Tuning a minibinder against an LprI-like protein from Herbaspirillum

The starting design is an 81-residue helical minibinder that rests its second and third helices against a helical face of the target, a lysozyme inhibitor LprI-like N-terminal domain-containing protein from Herbaspirillum.

Target sequence: MNLSLWRLAALLSLSTLSIAAHALDCDKTGAETQSDMDQCSTQALNKADAELNQTYIDYRNRLNKSQQNQIRDVQLAWIKYRDLSCKYASSSTTGGSAHGMALQSCLTQKTQERTKELKVLSSCPEGDVSCPR

Starting binder: QKLEDFIETLNPKDREKAEKIYKQFKKFVKSMKKGNGGDIDDDDDKDAVEYMMARFKNLDESDKKKLKKLYKEELKELKKQ

Predicted structure:
Amino acid sequence: MNLSLWRLAALLSLSTLSIAAHALDCDKTGAETQSDMDQCSTQALNKADAELNQTYIDYRNRLNKSQQNQIRDVQLAWIKYRDLSCKYASSSTTGGSAHGMALQSCLTQKTQERTKELKVLSSCPEGDVSCPR
Amino acid sequence: QKLEDFIETLNPKDREKAEKIYKQFKKFVKSMKKGNGGDIDDDDDKDAVEYMMARFKNLDESDKKKLKKLYKEELKELKKQ
């Protein structure tokens, strides 16, 4: 009697472990495999890219047309710089299992730095001659 | 339509990225229309297409050329909306 209830509970517990296909939670310390670390690296880059894209769009929309054309050219040059710089910086890991993560970590850090730069530009106080307003 | 159809033909990793960038592209075009009073010029076209295409890092060259062409076509359709 009690043994059959425990068997059903154990089967249900195993089933719930198998059924719950959760996205990897990268905020926890559960990223122990290279595959987990690669997924977390990809999630971080995707988040950084989305934040930069939104920040760029919001800043661009506050500018006049001439400034919009200029910041677009800066942003396109910056993307090229980021990609080449991180390709070079991660080149020593080429062919290794950690290469994808090294490349994406570099891209993420530079992308976050660019977002901060654009936020500073968009927050310039009145009269600051270093801001293109 | 055509851009969405092509995205579905990509391998899963490239398809997931292309879908995210397409959502960003539509948002970007909508934002540009609001900022310009509904008028999007050739410089805005360059911004909308070149910026999104620069976000693809490891796409093979044939897919990249196809996507760029399809993004230009999709931009024309989004301007009509």

From helix 2, the binder's F28 lies against the target's Y56, I57 and R60. From helix 3, its Y51 settles among the target's N53, Y56, Q75, L76 and I79. The binder's acidic D41, D44 and D47 face the target's basic R60 and K65.

All structures and binding changes here are computed, and none is confirmed by measurement. Each variant is built on and compared with the current lead, the best design up to that point. Mutations always refer to the binder.

K27R+D47V+A54Y likely makes a poorer binder than the starting design. The model cannot place this variant reliably, so only the old contacts offer clues. K27 hydrogen-bonds to the target's Q54, A54 touches its I79, and D47 forms a hydrogen bond with its Y56 and a salt bridge with its R60. Valine can make neither of those aspartate bonds, and tyrosine may crowd the space alanine fills, but no single mutation can be blamed.

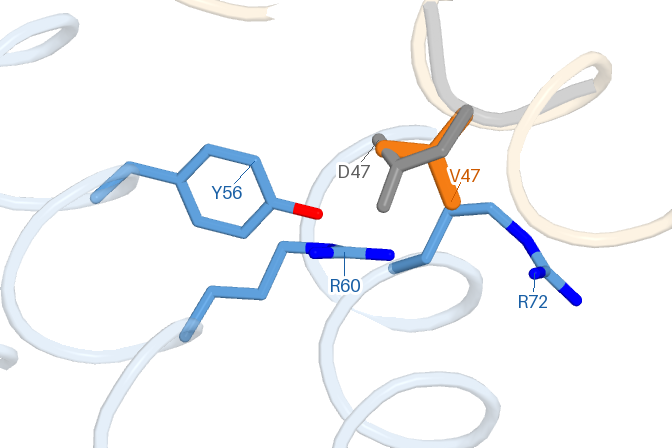
D47V laid onto the earlier pose near the target's Y56, R60 and R72, with the old side chain in gray, the new one in orange and target residues in blue. Dashes in these pictures mark polar contacts in a single prediction; some don't hold up in repeat predictions, and the text doesn't count them.

Y51D is a probable impairment, and it too leaves the binder's position uncertain. The tyrosine ring covers a largely nonpolar patch that includes the target's Y56, L76 and I79. A short, charged aspartate would fill little of that space and be costly to bury.

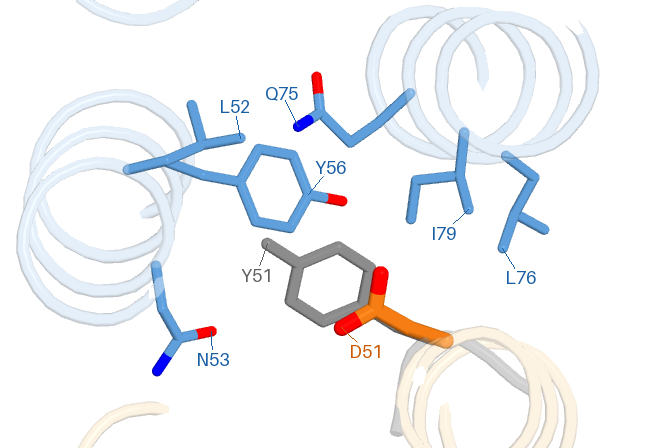
Y51D laid onto the earlier pose among the target's N53, Y56, Q75, L76 and I79.

With D44I in place, predicted binding is weaker than for the current lead. D44, early in helix 3, forms salt bridges with the target's R60 and K65. No dependable complex emerges for the variant, plausibly because isoleucine offers those positive charges no partner.

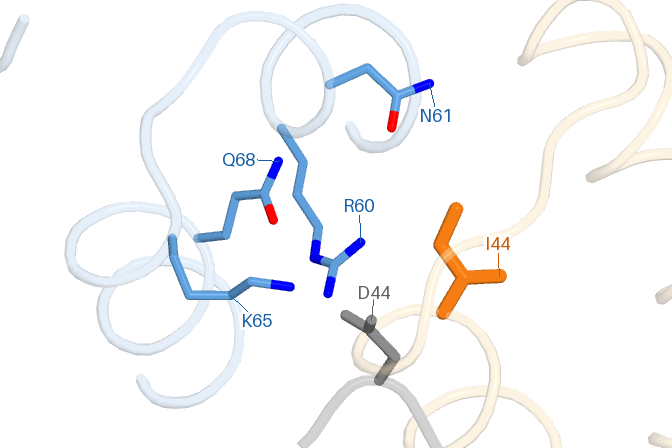
D44I beside the target's R60, N61, K65 and Q68.

The K20S+D42E variant's predicted affinity increases, and it becomes the current lead. K20 in helix 2 only grazes the target's N46, while S20 makes no lasting contact, and neither does position 42 before or after. Elsewhere, the binder's K17 gains a salt bridge to the target's D49 and its D47 gains one to the target's R72, though F28 loses touch with the target's Y56. The benefit may be indirect and cannot be assigned to either mutation.

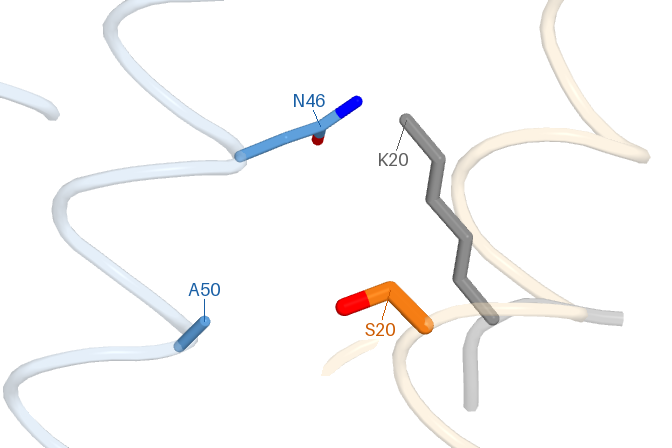
K20S near the target's N46 and A50.

With Q24H, the modelled association seems to deteriorate sharply. Q24 in helix 2 lies against the target's A50 and N53 and hydrogen-bonds to the latter. The variant has no trustworthy placement, perhaps because a rigid ring cannot fit where the flexible glutamine does.

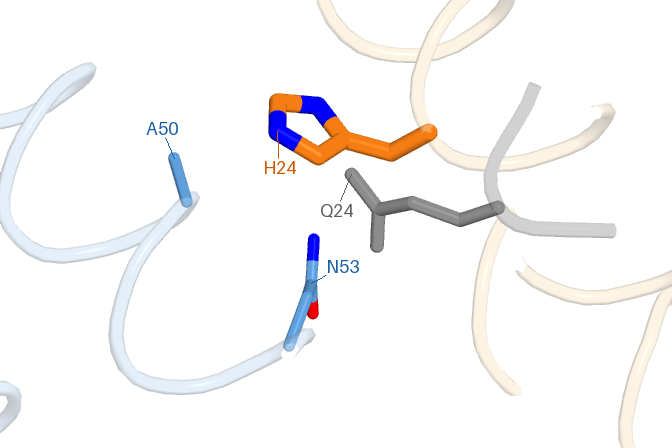
Q24H beside the target's A50 and N53.

G35N likely gives a better binder, and it is carried forward. Glycine at the end of helix 2 makes no stable contact, whereas asparagine reaches the target's N61. The binder's Y51 also trades contact with the target's L76 for N53. Giving this position a side chain probably extends the edge of the interface.

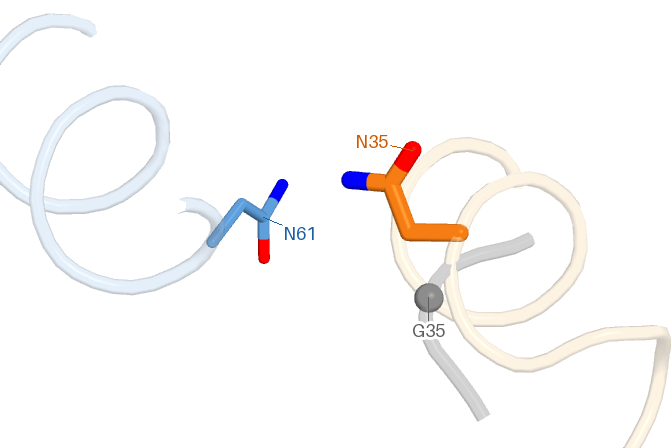
G35N next to the target's N61.

E16K is a probable setback. E16, early in helix 2, brushes the target's T42, Q43 and N46, and lysine holds no steady contact there. A positive charge may be unwelcome, but such faint contacts do not really explain the result.

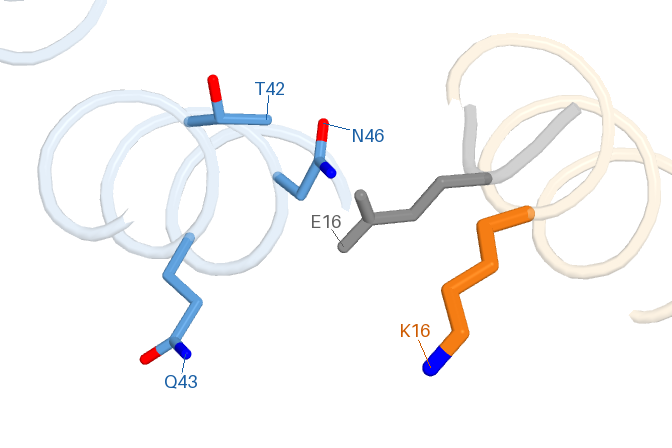
E16K near the target's T42, Q43 and N46.

With S31W in place, predicted binding is far weaker than for the current lead. The small S31 in helix 2 hydrogen-bonds to the target's N61. Tryptophan probably needs more room than this spot allows, and the model finds no convincing way to seat the variant.

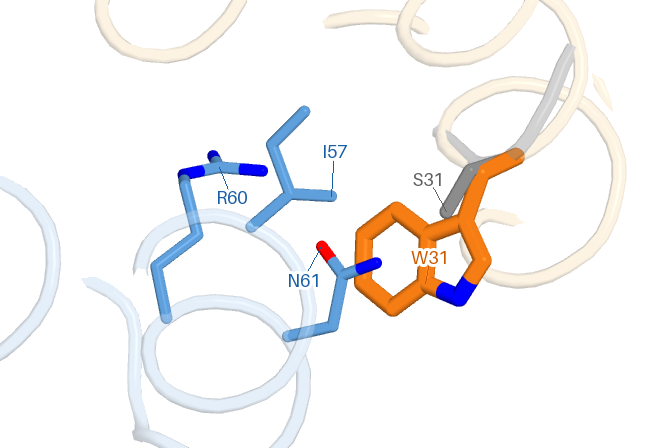
S31W laid onto the earlier pose near the target's I57, R60 and N61.

The D44S+Y51Q variant's predicted affinity drops steeply, and its pose is unresolved. Serine removes the charge that pairs with the target's R60 and K65. Glutamine removes the ring that lies against the target's Y56, Q75 and I79, and whose side chain hydrogen-bonds to its N53. Their shares cannot be separated, but the result agrees with the single mutations at both positions.

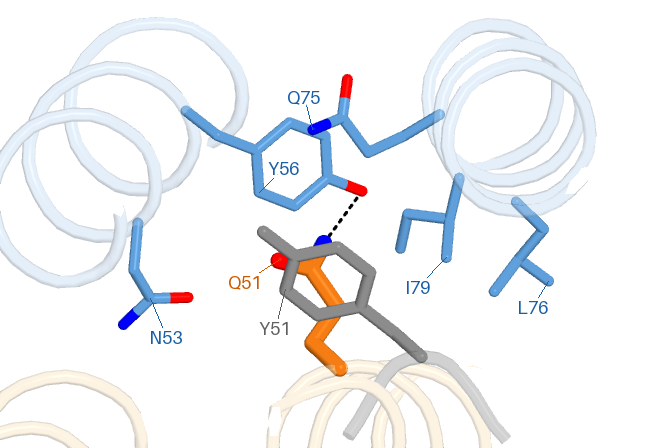
Y51Q among the target's N53, Y56, Q75, L76 and I79.

With Q24S+F28M, the modelled association seems to hold, so the current lead stays. Serine keeps the hydrogen bond to the target's N53 but gives up its A50. Methionine covers the target's I57 and R60, as phenylalanine does, and also reaches its Y56. Each replacement seems to preserve the essential job: a polar bond at 24 and a long hydrophobic side chain at 28.

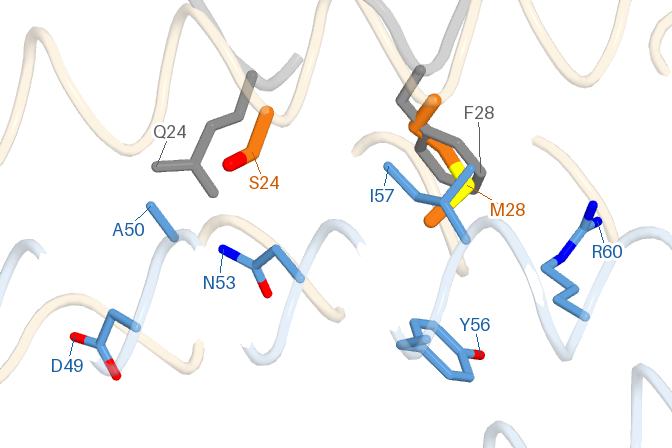
Q24S+F28M with the target's D49, A50, N53, Y56, I57 and R60.

E16R+N35A is likely a poorer binder than the current lead. Arginine at 16 finds no lasting partner, while alanine at 35 still touches the target's N61. The binder's K46 loses contact with the target's R72, and its R55 loses a hydrogen bond to the target's N53. The echo of E16K casts suspicion on the positive charge, though N35A may contribute.

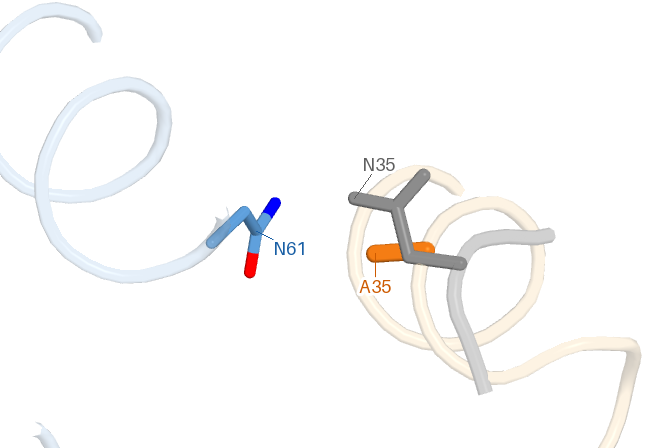
N35A next to the target's N61.

E16D is a probable wash and is not kept. The shorter aspartate gives up glutamate's faint contacts with the target's T42, Q43 and N46 at no apparent cost. This suggests that charge, rather than those contacts, lies behind the result for lysine.

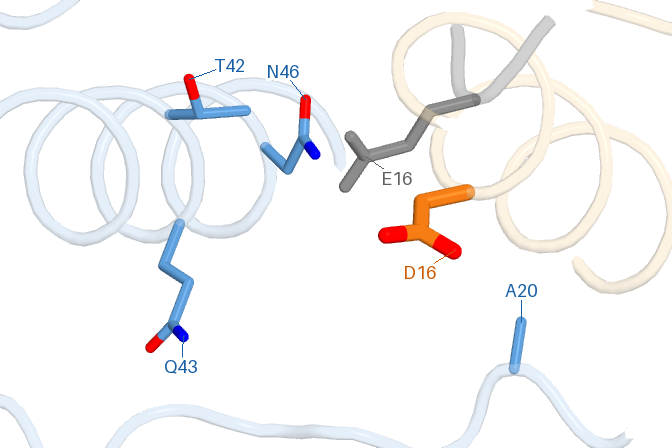
E16D near the target's T42, Q43 and N46.

With K13M+E16M+K57S in place, predicted binding is stronger, making this the current lead. Where K13 and E16 only skim the surface, both methionines rest against the target's Q39 and T42, and M16 also reaches its Q43. Flexible, uncharged side chains may suit the carbon-bearing parts of these polar residues. In the loop after helix 3, K57 touches the target's D83 and L107, whereas S57 hydrogen-bonds to that D83. The set comes out ahead despite losing the salt bridges gained with K20S+D42E, though no mutation can take sole credit.

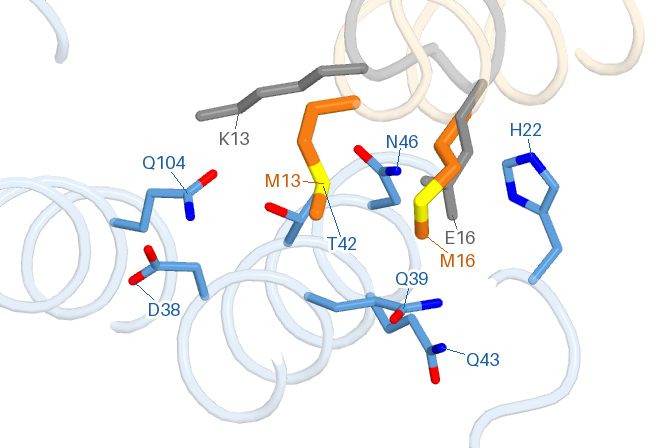
K13M+E16M with the target's D38, Q39, T42, Q43, N46 and Q104.

The E77K variant's predicted affinity is maintained, and the current lead is unchanged. Position 77 sits in helix 4, away from the target, which probably explains why reversing its charge matters so little.

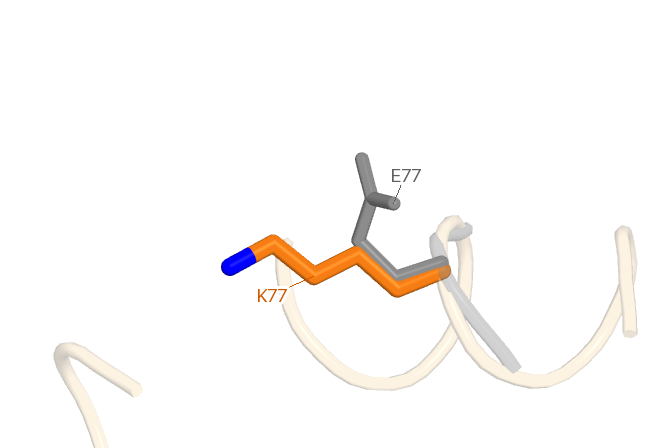
E77K, with no target residue close enough to be drawn.

With K17E+F28L, the modelled association seems to deteriorate. K17 just brushes the target's N46, and glutamate makes only glancing contacts while bringing a negative charge near the target's D49. Leucine keeps the target's I57 but loses the Y56 and R60 contacts that both phenylalanine and methionine can make. The binder's D47 also loses its bonds to those residues, although D44 and D47 gain salt bridges to the target's R72. Either mutation could be responsible.

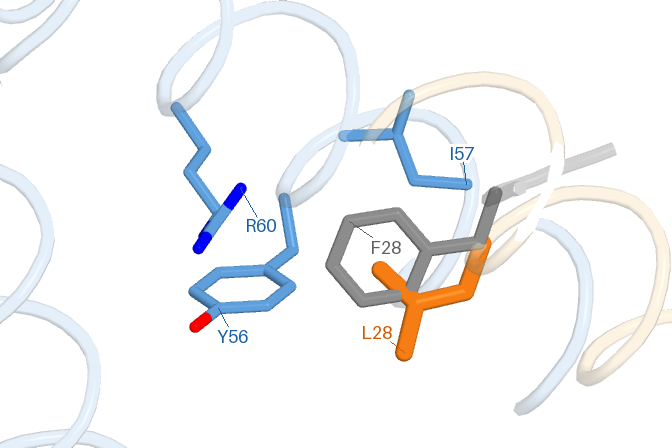
F28L beside the target's Y56, I57 and R60.

K17R likely makes a better binder and takes over as the current lead. In place of lysine's slight touch on the target's N46, arginine lies along its T42 and L45, hydrogen-bonds to N46 and forms a salt bridge with D49. Arginine's reach and broad charged tip probably let it do all this at once. Some other packing is lost, but M16 gains a backbone hydrogen bond with the target's N46, and S57 gains hydrogen bonds with its R82 and K87, the latter through backbone.

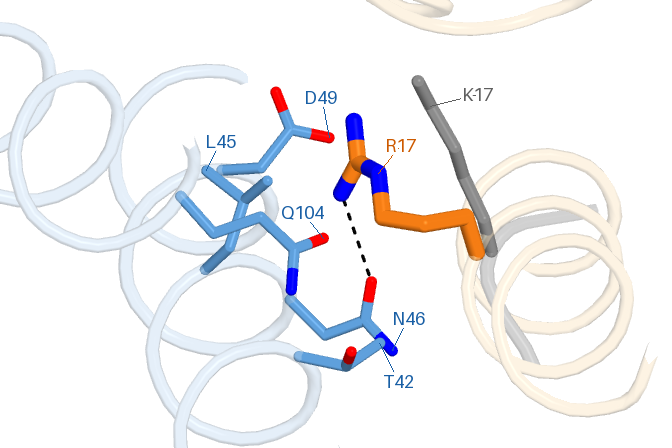
K17R with the target's T42, L45, N46, D49 and Q104.

R17S+N35S+E50M is a probable impairment. Serine at 17 keeps the hydrogen bond to the target's N46 but loses the packing and the salt bridge. S35 still touches the target's N61, and M50 meets its L76 more fully than glutamate does, while the binder's D43 lets go of the target's N69. Losing the arginine is a plausible cause, though this variant does not isolate it.

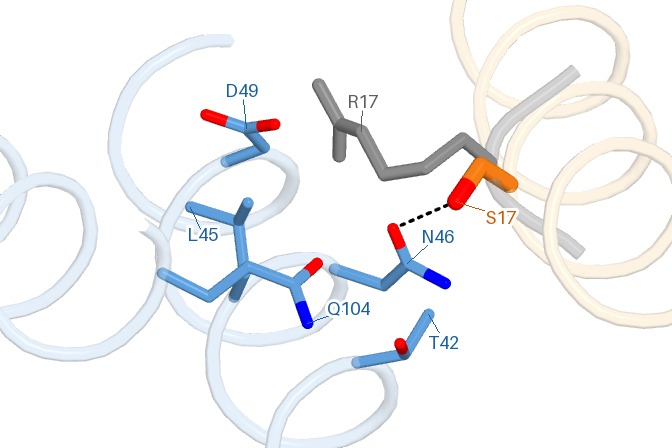
R17S with the target's T42, L45, N46, D49 and Q104.

The best design overall is therefore the K17R variant, which carries K13M+E16M+K17R+K20S+G35N+D42E+K57S. It is predicted to bind far better than the starting design, with a confidently modelled interface.

Final binder: QKLEDFIETLNPMDRMRAESIYKQFKKFVKSMKKNNGGDIDEDDDKDAVEYMMARFSNLDESDKKKLKKLYKEELKELKKQ

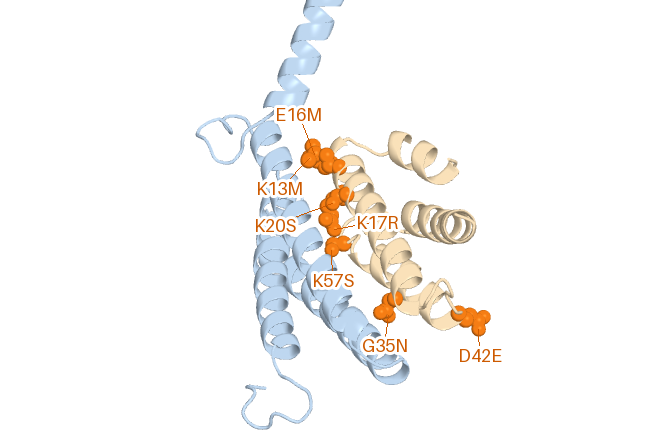
The whole final complex, with the target in pale blue, the binder in pale orange and the side chains that differ from the start as orange spheres.

For this target, the predictions favor a binder that keeps tyrosine at 51 against the target's Y56, Q75 and I79, and aspartate at 44 facing its R60 and K65. The neighboring D47 looks worth keeping too, though it is never changed alone. Along helix 2, they favor arginine at 17 for the target's N46 and D49, glutamine or perhaps serine at 24 for its N53, and phenylalanine or perhaps methionine at 28 for its Y56, I57 and R60. A small serine at 31 and asparagine at 35 suit the target's N61. Methionines at 13 and 16 with serine at 57 are supported as a group, as is serine at 20 with glutamate at 42.

The predictions argue against a positive charge at 16, histidine at 24, a bulky ring at 31, losing the acid at 44 and replacing the ring at 51 with a smaller polar side chain.